Side-chain swaps in a nanobody against a PAAR domain-containing protein

An aspartate on a strand of the target faces tyrosine, arginine and lysine side chains of the starting binder. The target is a PAAR domain-containing protein from Gammaproteobacteria, and the binder is a 121-residue nanobody (VHH). All structures and binding outcomes here are computed, not measured.

Target sequence: MSNKAVIRLNDTMDHGGKVITAIDGYVYQGIPVAGKGDLVVCPKCEDTFPIVEGSESLKYQGRQITLEGMCTACGAKLITSQKKLLA

Starting binder: EVQLVESGGGLVQPGRSLTLSCAASGFTSDDTVMTWYRQAPGKQRELVAFIYKDNTDYADSVKGRFTISRDNAKNSIYLQMNSLRPEDTALYYCAAIIRLGGYGGEYKKYWGQGTQVTVSS

Modelled complex:
Amino acid sequence: MSNKAVIRLNDTMDHGGKVITAIDGYVYQGIPVAGKGDLVVCPKCEDTFPIVEGSESLKYQGRQITLEGMCTACGAKLITSQKKLLA
Amino acid sequence: EVQLVESGGGLVQPGRSLTLSCAASGFTSDDTVMTWYRQAPGKQRELVAFIYKDNTDYADSVKGRFTISRDNAKNSIYLQMNSLRPEDTALYYCAAIIRLGGYGGEYKKYWGQGTQVTVSS
């Protein structure tokens, strides 16, 4: 349902690791927001992977914004560090 | 055409330092995720460090000893390796993850050929 938090640069994953790229120009509380196609580094899988999901309803300049619980190509689920910017 | 060329490997004694270089051509490395990997014979490949703009991080096994950096004028990244140990012995190579087209499109990973680091007394 709704009320999923937005993912930002350096947010973690249930595999460990973190989001390492984000959308230039869309910043919340000083930290750029991540979207579909941004990259993560995964220590469990020993590689980098794209985020493969994004919101259909929250977009920035055509980019789908990624929300907590969405997945990367290696199957990791993203974990938010904030609960105020929701979609 | 994309090329990545590593250099700076060699034989060094434990406790010494070594700097690896990765020269990139065919793309602009300042807006690309660049990564150092290493692989010892018979072992799985390990991700050692990455850099994207000012964002860097390291494998736990090298944190505090290794530093990744970028020189945009030379389109190159570096790996400064301090306090080397025999277990750091491996083929070290860099990779670049390049987006093909817009977001939501394909990514292609390019690999260098590697430079050997041997830490032995």

Numbering runs sequentially along each chain and follows no antibody scheme. The aspartate is target Asp47, and the site also includes hydrophobic Ile20, Leu39 and Val41 and charged Lys18, Asp24 and Arg63. Each candidate is made from, and compared with, the parent sequence, meaning the best design so far.

Computationally, the binder carrying I97T binds more favorably than the starting sequence. Position 97 lies in CDR3 and rests against target Leu39 as either isoleucine or threonine. Threonine keeps the branched shape but is smaller and carries a hydroxyl, so this spot may suit a compact, partly polar side chain, although no new contact appears. I97T enters the parent sequence.

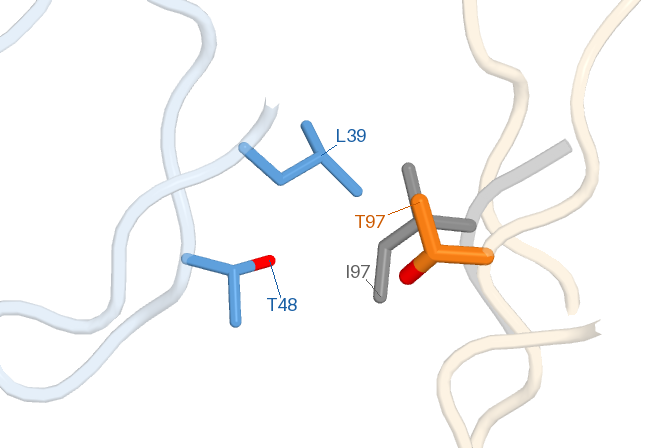
The I97T swap beside target Leu39 and Thr48, with the old side chain in gray, the new one in orange and target residues in blue. Dashes in these pictures mark polar contacts in a single prediction; the text counts only contacts that most of the models share.

Bearing the T97V swap, the binder is predicted to bind less strongly. Valine has nearly the shape of threonine, with a methyl in place of the hydroxyl, and it also leans on target Leu39. Since both isoleucine and valine trail threonine, the hydroxyl probably matters beyond size alone. Thr97 stays.

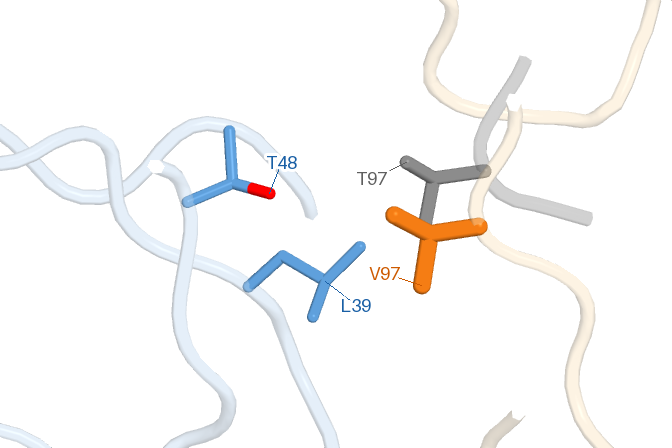
The T97V swap beside target Leu39 and Thr48.

The binder is modified through K109T, and its predicted affinity falls sharply. Lys109 in CDR3 forms a salt bridge with target Asp47, whereas the short, neutral threonine makes no lasting contact. Elsewhere, binder Asp31 comes near the like charge of target Asp24. The lost salt bridge is the likeliest cause, and Lys109 is kept.

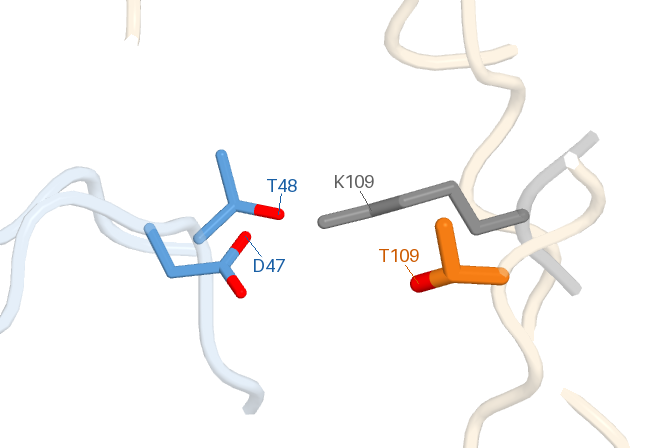
The K109T swap with target Asp47 and Thr48.

The candidate carrying V33M is computed to bind less favorably than the parent sequence. Val33 in CDR1 sits against target Ile20 and Leu39. Methionine keeps both and reaches target Thr48, while binder Asn55 gains a hydrogen bond to the Ile20 backbone. These gains do not explain the decline, though a long, flexible chain may fit less comfortably here. Val33 stays.

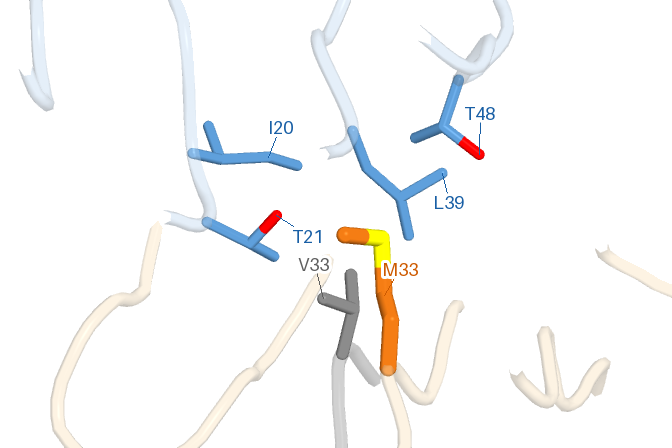
The V33M swap among target Ile20, Thr21, Leu39 and Thr48.

With G104Y, the binder is expected to bind with about unchanged strength. Gly104 in CDR3 only grazes target Lys36 and Gly37, and tyrosine settles against Lys36. The added packing may be too peripheral to help, or may be offset by the loss of glycine's backbone freedom. The swap is not carried forward.

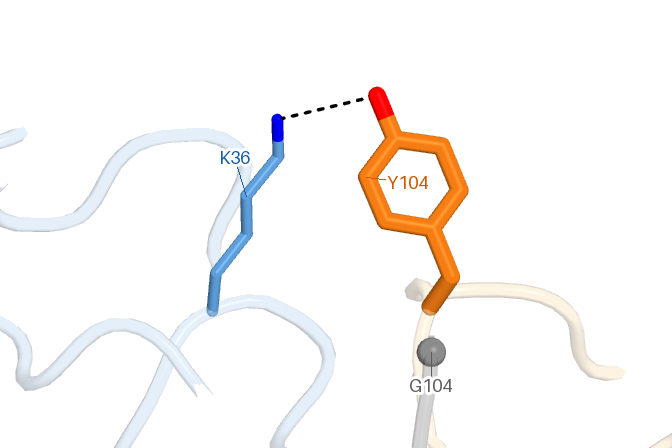
The G104Y swap next to target Lys36.

K53R and R99K modify the binder together, and its modelled affinity holds about steady. In CDR2, arginine at 53 preserves the salt bridge to target Asp24. In CDR3, Arg99 brushes target Thr21 and Asp38, while lysine there lies near the like charge of target Arg63, and binder Tyr103 loses its packing against that arginine. Both swaps conserve charge, which may explain the even result, though opposing effects could also cancel. The parent sequence is unchanged.

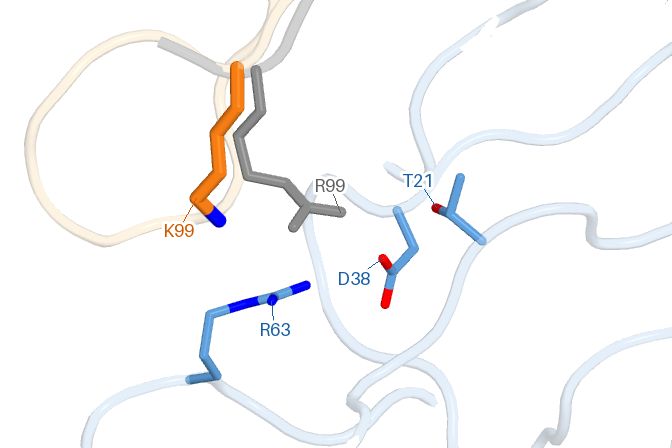
The R99K swap with target Thr21, Asp38 and Arg63.

Computationally, the binder carrying N55L and T56E binds far less favorably than the parent sequence. Asn55 in CDR2 lightly touches target Leu9, Asn10, Lys18 and Ile20, and leucine packs against Leu9 and Ile20. Neighboring Thr56 skims Lys18, but glutamate finds no stable partner. A leucine side chain cannot make the hydrogen bond to the Ile20 backbone that Asn55 shows in some models, which may contribute, but the cost cannot be assigned to either swap. Both are dropped.

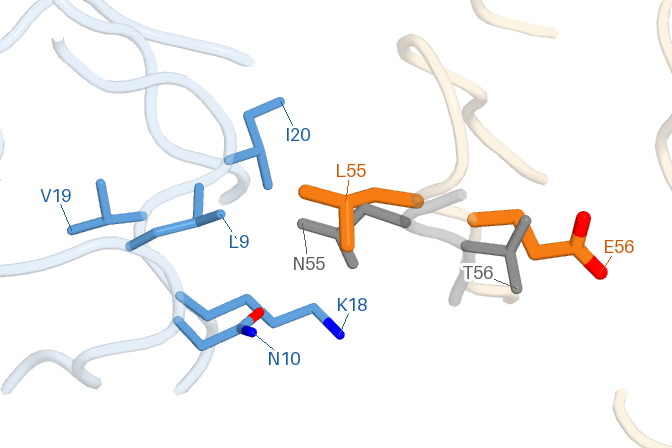
The N55L and T56E swaps near target Leu9, Asn10, Lys18, Val19 and Ile20.

Bearing Y52W and L100S, the binder is predicted to bind more strongly. Tyr52 in CDR2 lies on target Thr21, and the larger tryptophan ring covers Ala22 as well. Position 100 in CDR3 has no steady contact as leucine or serine. Binder Asn55 gains its hydrogen bond to the target Ile20 backbone, while binder Phe50 loses touch with target Val41. Broader coverage of the target loop is a plausible reason, although neither swap is tested alone. Both join the parent sequence.

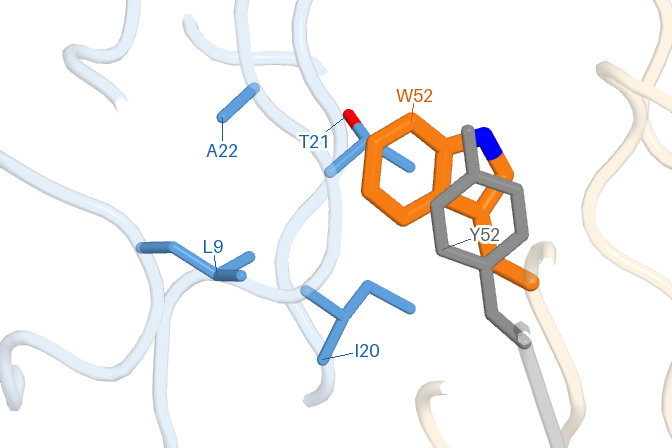
The Y52W swap with target Leu9, Ile20, Thr21 and Ala22.

The binder is altered through T97V and R99D, and its computed affinity falls. Valine again rests on target Leu39. Aspartate at 99 removes the like-charge pairing with target Arg63 but engages nothing itself. Binder Phe50 and Trp52 pick up target Val41 and Leu9, respectively, and binder Lys109 loses a hydrogen bond to target Thr48. T97V is unfavorable by itself, so the share of R99D is unclear. Neither is kept.

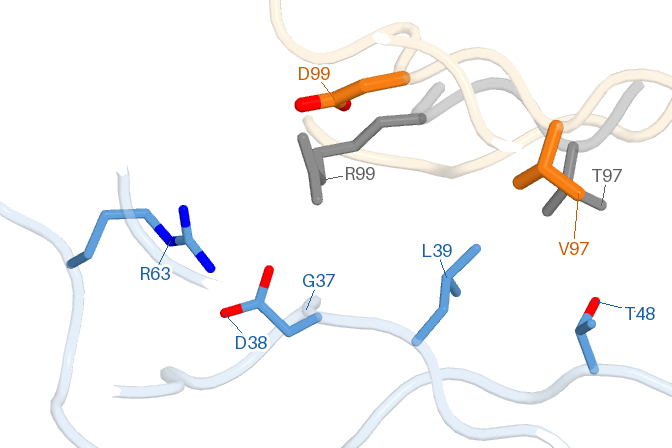
The T97V and R99D swaps with target Gly37, Asp38, Leu39, Thr48 and Arg63.

In the model, the candidate carrying D57Y binds less favorably than the parent sequence. Asp57 in CDR2 lies along target Lys18 and pairs with its charge. Tyrosine touches Lys18 and Val41 but gives up that salt bridge. Among other shifts, binder Phe50 moves from Lys18 to Val41, and binder Arg99 gains a salt bridge with target Asp38. Extra packing seems a poor substitute for a negative charge opposite Lys18, and Asp57 stays.

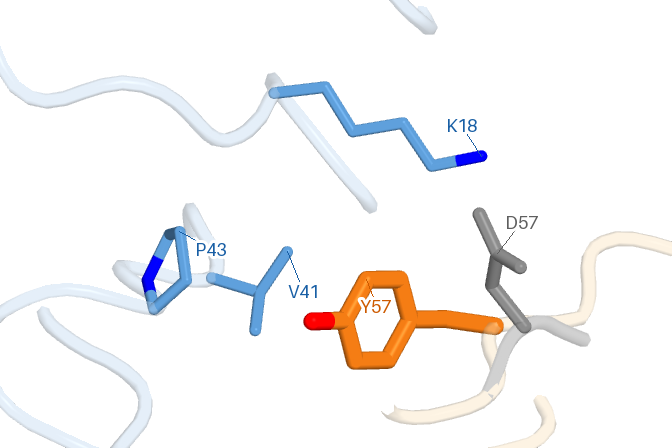
The D57Y swap beside target Lys18, Val41 and Pro43.

With T28I and K53R, the binder is expected to bind more strongly. Position 28 in CDR1 makes no lasting target contact before or after. Arg53 retains the salt bridge that lysine makes with target Asp24, and binder Lys109 loses its hydrogen bond to target Thr48. The contacts do not explain the gain. Arginine's broad charged group can suit a carboxylate, but K53R brings no net benefit alongside R99K, so neither swap can take the credit. Both enter the parent sequence.

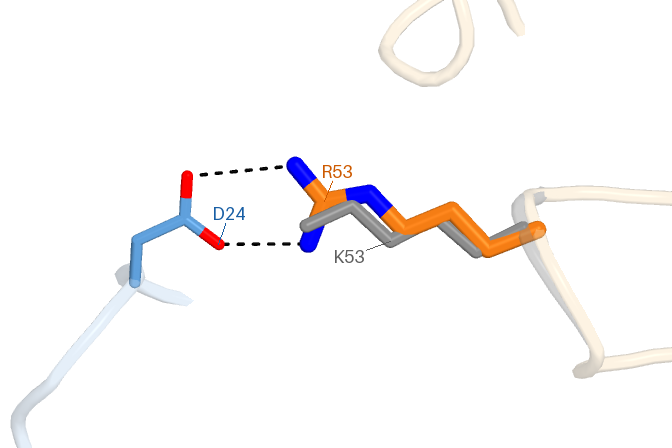
The K53R swap opposite target Asp24.

W52Q and Y107L modify the binder together, and its predicted affinity drops steeply. In the parent sequence, Trp52 covers target Thr21 and Ala22, while Tyr107 in CDR3 lies against target Leu39 and Pro50 and hydrogen-bonds to the Gly37 backbone. The candidate cannot be placed reliably on the target, so its contacts are unknown. Removing both rings probably strips away too much packing surface, though their separate roles are unresolved. Both aromatic residues stay.

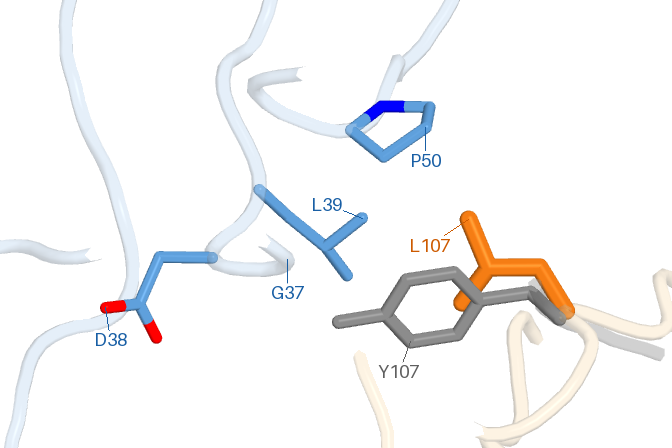
The Y107L swap with target Gly37, Asp38, Leu39 and Pro50.

Computationally, the binder carrying R99D and K109T binds far less favorably than the parent sequence. Before the swaps, Arg99 hydrogen-bonds to the backbone of target Gly37, close to Arg63, and Lys109 pairs with target Asp47. No trustworthy arrangement of the complex emerges afterward. K109T is very costly alone and could account for the result without R99D. Neither is kept.

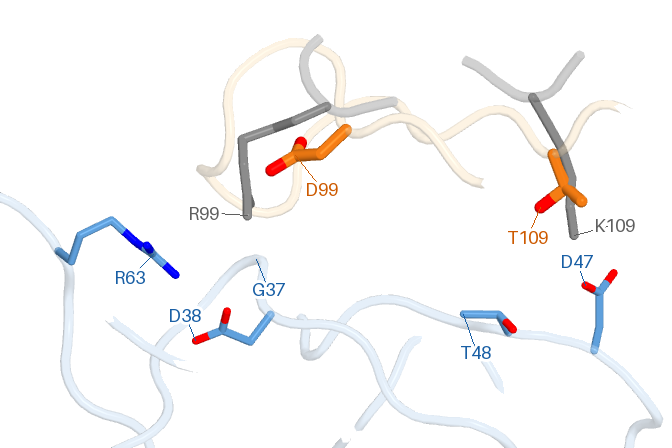
The R99D and K109T swaps with target Gly37, Asp38, Asp47, Thr48 and Arg63.

Bearing Y103W, the binder is predicted to bind with much the same strength. Tyr103 in CDR3 lies against target Arg63, and tryptophan keeps that contact while adding Gly37. Binder Phe50 regains target Val41, and binder Arg99 no longer sits close to Arg63. Either ring apparently offers an adequate flat face to the target arginine. The parent sequence retains Tyr103.

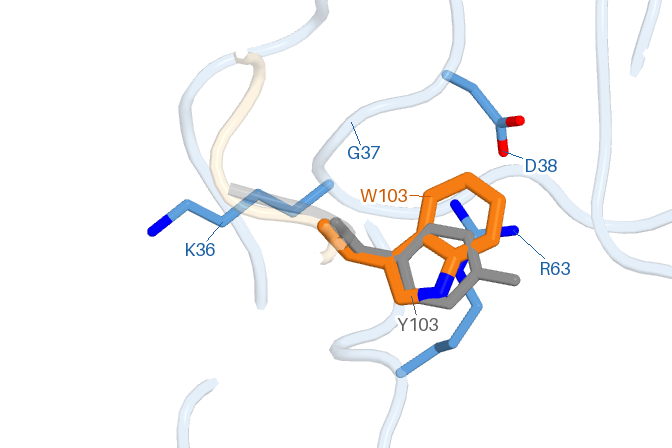
The Y103W swap near target Lys36, Gly37, Asp38 and Arg63.

The binder is changed through D57E and R99Y, and its modelled affinity falls a long way. Glutamate keeps the packing and salt bridge with target Lys18. Tyrosine at 99 rests on target Gly37 but lacks arginine's hydrogen bond to that backbone. Binder Val33 loses target Ile20, and binder Phe50 trades target Lys18 for Val41. The longer acid, the bulky ring or both may disturb how the binder seats. Both swaps are dropped.

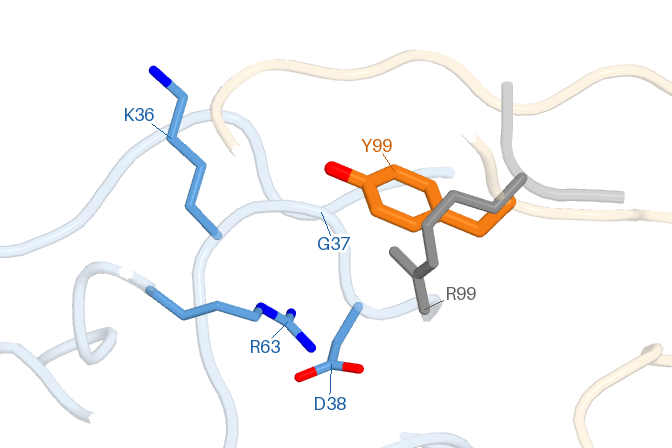
The R99Y swap near target Lys36, Gly37, Asp38 and Arg63.

The candidate carrying D31N and G105L is computed to bind less favorably than the parent sequence. Position 31 in CDR1 has no stable target partner in either form. Gly105 in CDR3 grazes target Gly37 and Pro50, whereas leucine leans on Lys36. Binder Phe50, Arg99 and Tyr103 gain contacts with target Val41, Asp38 and Gly62, respectively, but binder Val33 loses target Ile20. Replacing glycine may strain the loop, though the swaps are not separated. Neither is kept.

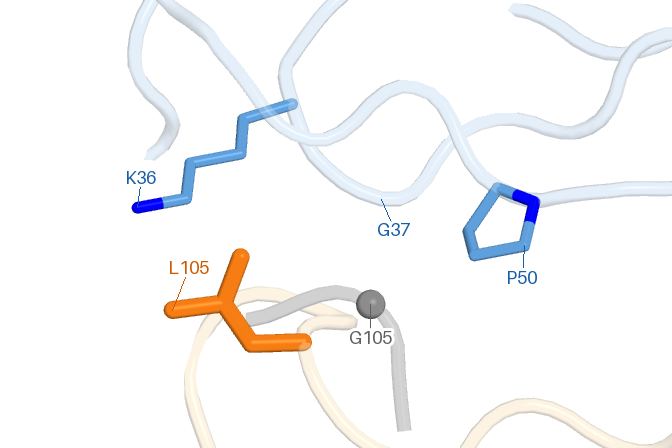
The G105L swap with target Lys36, Gly37 and Pro50.

With V33Y and Y107P, the binder is expected to bind much less strongly. In the parent sequence, Val33 and Tyr107 both meet target Leu39, with Val33 also on Ile20 and Tyr107 on Pro50 and the Gly37 backbone. The candidate's position on the target is too uncertain to read contacts from. Tyrosine may crowd the space that valine fills, and proline removes an aromatic ring while constraining the backbone, so either could be responsible. The parent sequence stands.

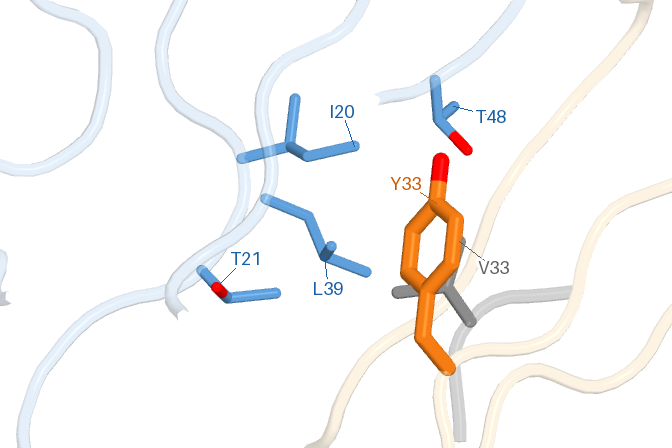
The V33Y swap among target Ile20, Thr21, Leu39 and Thr48.

The best design of the series carries T28I, Y52W, K53R, I97T and L100S. It is predicted to bind far better than the starting binder, and its interface is modelled with confidence.

Final binder: EVQLVESGGGLVQPGRSLTLSCAASGFISDDTVMTWYRQAPGKQRELVAFIWRDNTDYADSVKGRFTISRDNAKNSIYLQMNSLRPEDTALYYCAATIRSGGYGGEYKKYWGQGTQVTVSS

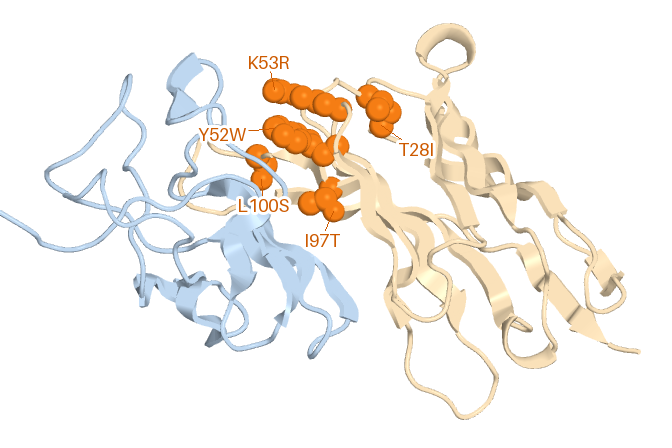
The whole final complex, with the target in pale blue, the binder in pale orange and the side chains that differ from the start as orange spheres.

The predictions favor a binder that answers the target's charges. Binder Lys109 opposite target Asp47 has the clearest support, followed by binder Asp57 opposite target Lys18. A positive side chain at 53, arginine in the best design, meets target Asp24. Framework Tyr37, Arg45 and Leu47 also engage target Asp47, although no candidate varies them.

Around target Ile20 and Leu39, the predictions favor compact side chains, with valine at binder position 33 and threonine at 97. The best design surrounds these with aromatic rings: Phe50 on target Lys18 and Ile20, Trp52 on Thr21 and Ala22, Tyr107 on Leu39 and Pro50, and Tyr103 on Arg63, where tryptophan does about as well. Binder Asn55 and Arg99 supply hydrogen bonds to the target backbone. The evidence for positions 52, 53, 55, 99 and 107 comes only from paired swaps and is less certain.

The predictions argue against removing the charge at 109 or 57, enlarging residue 33, or placing a purely hydrophobic side chain at 97, and more tentatively against losing the rings at 52 and 107. Bulk that merely adds contacts is no sure route to higher predicted affinity on this target.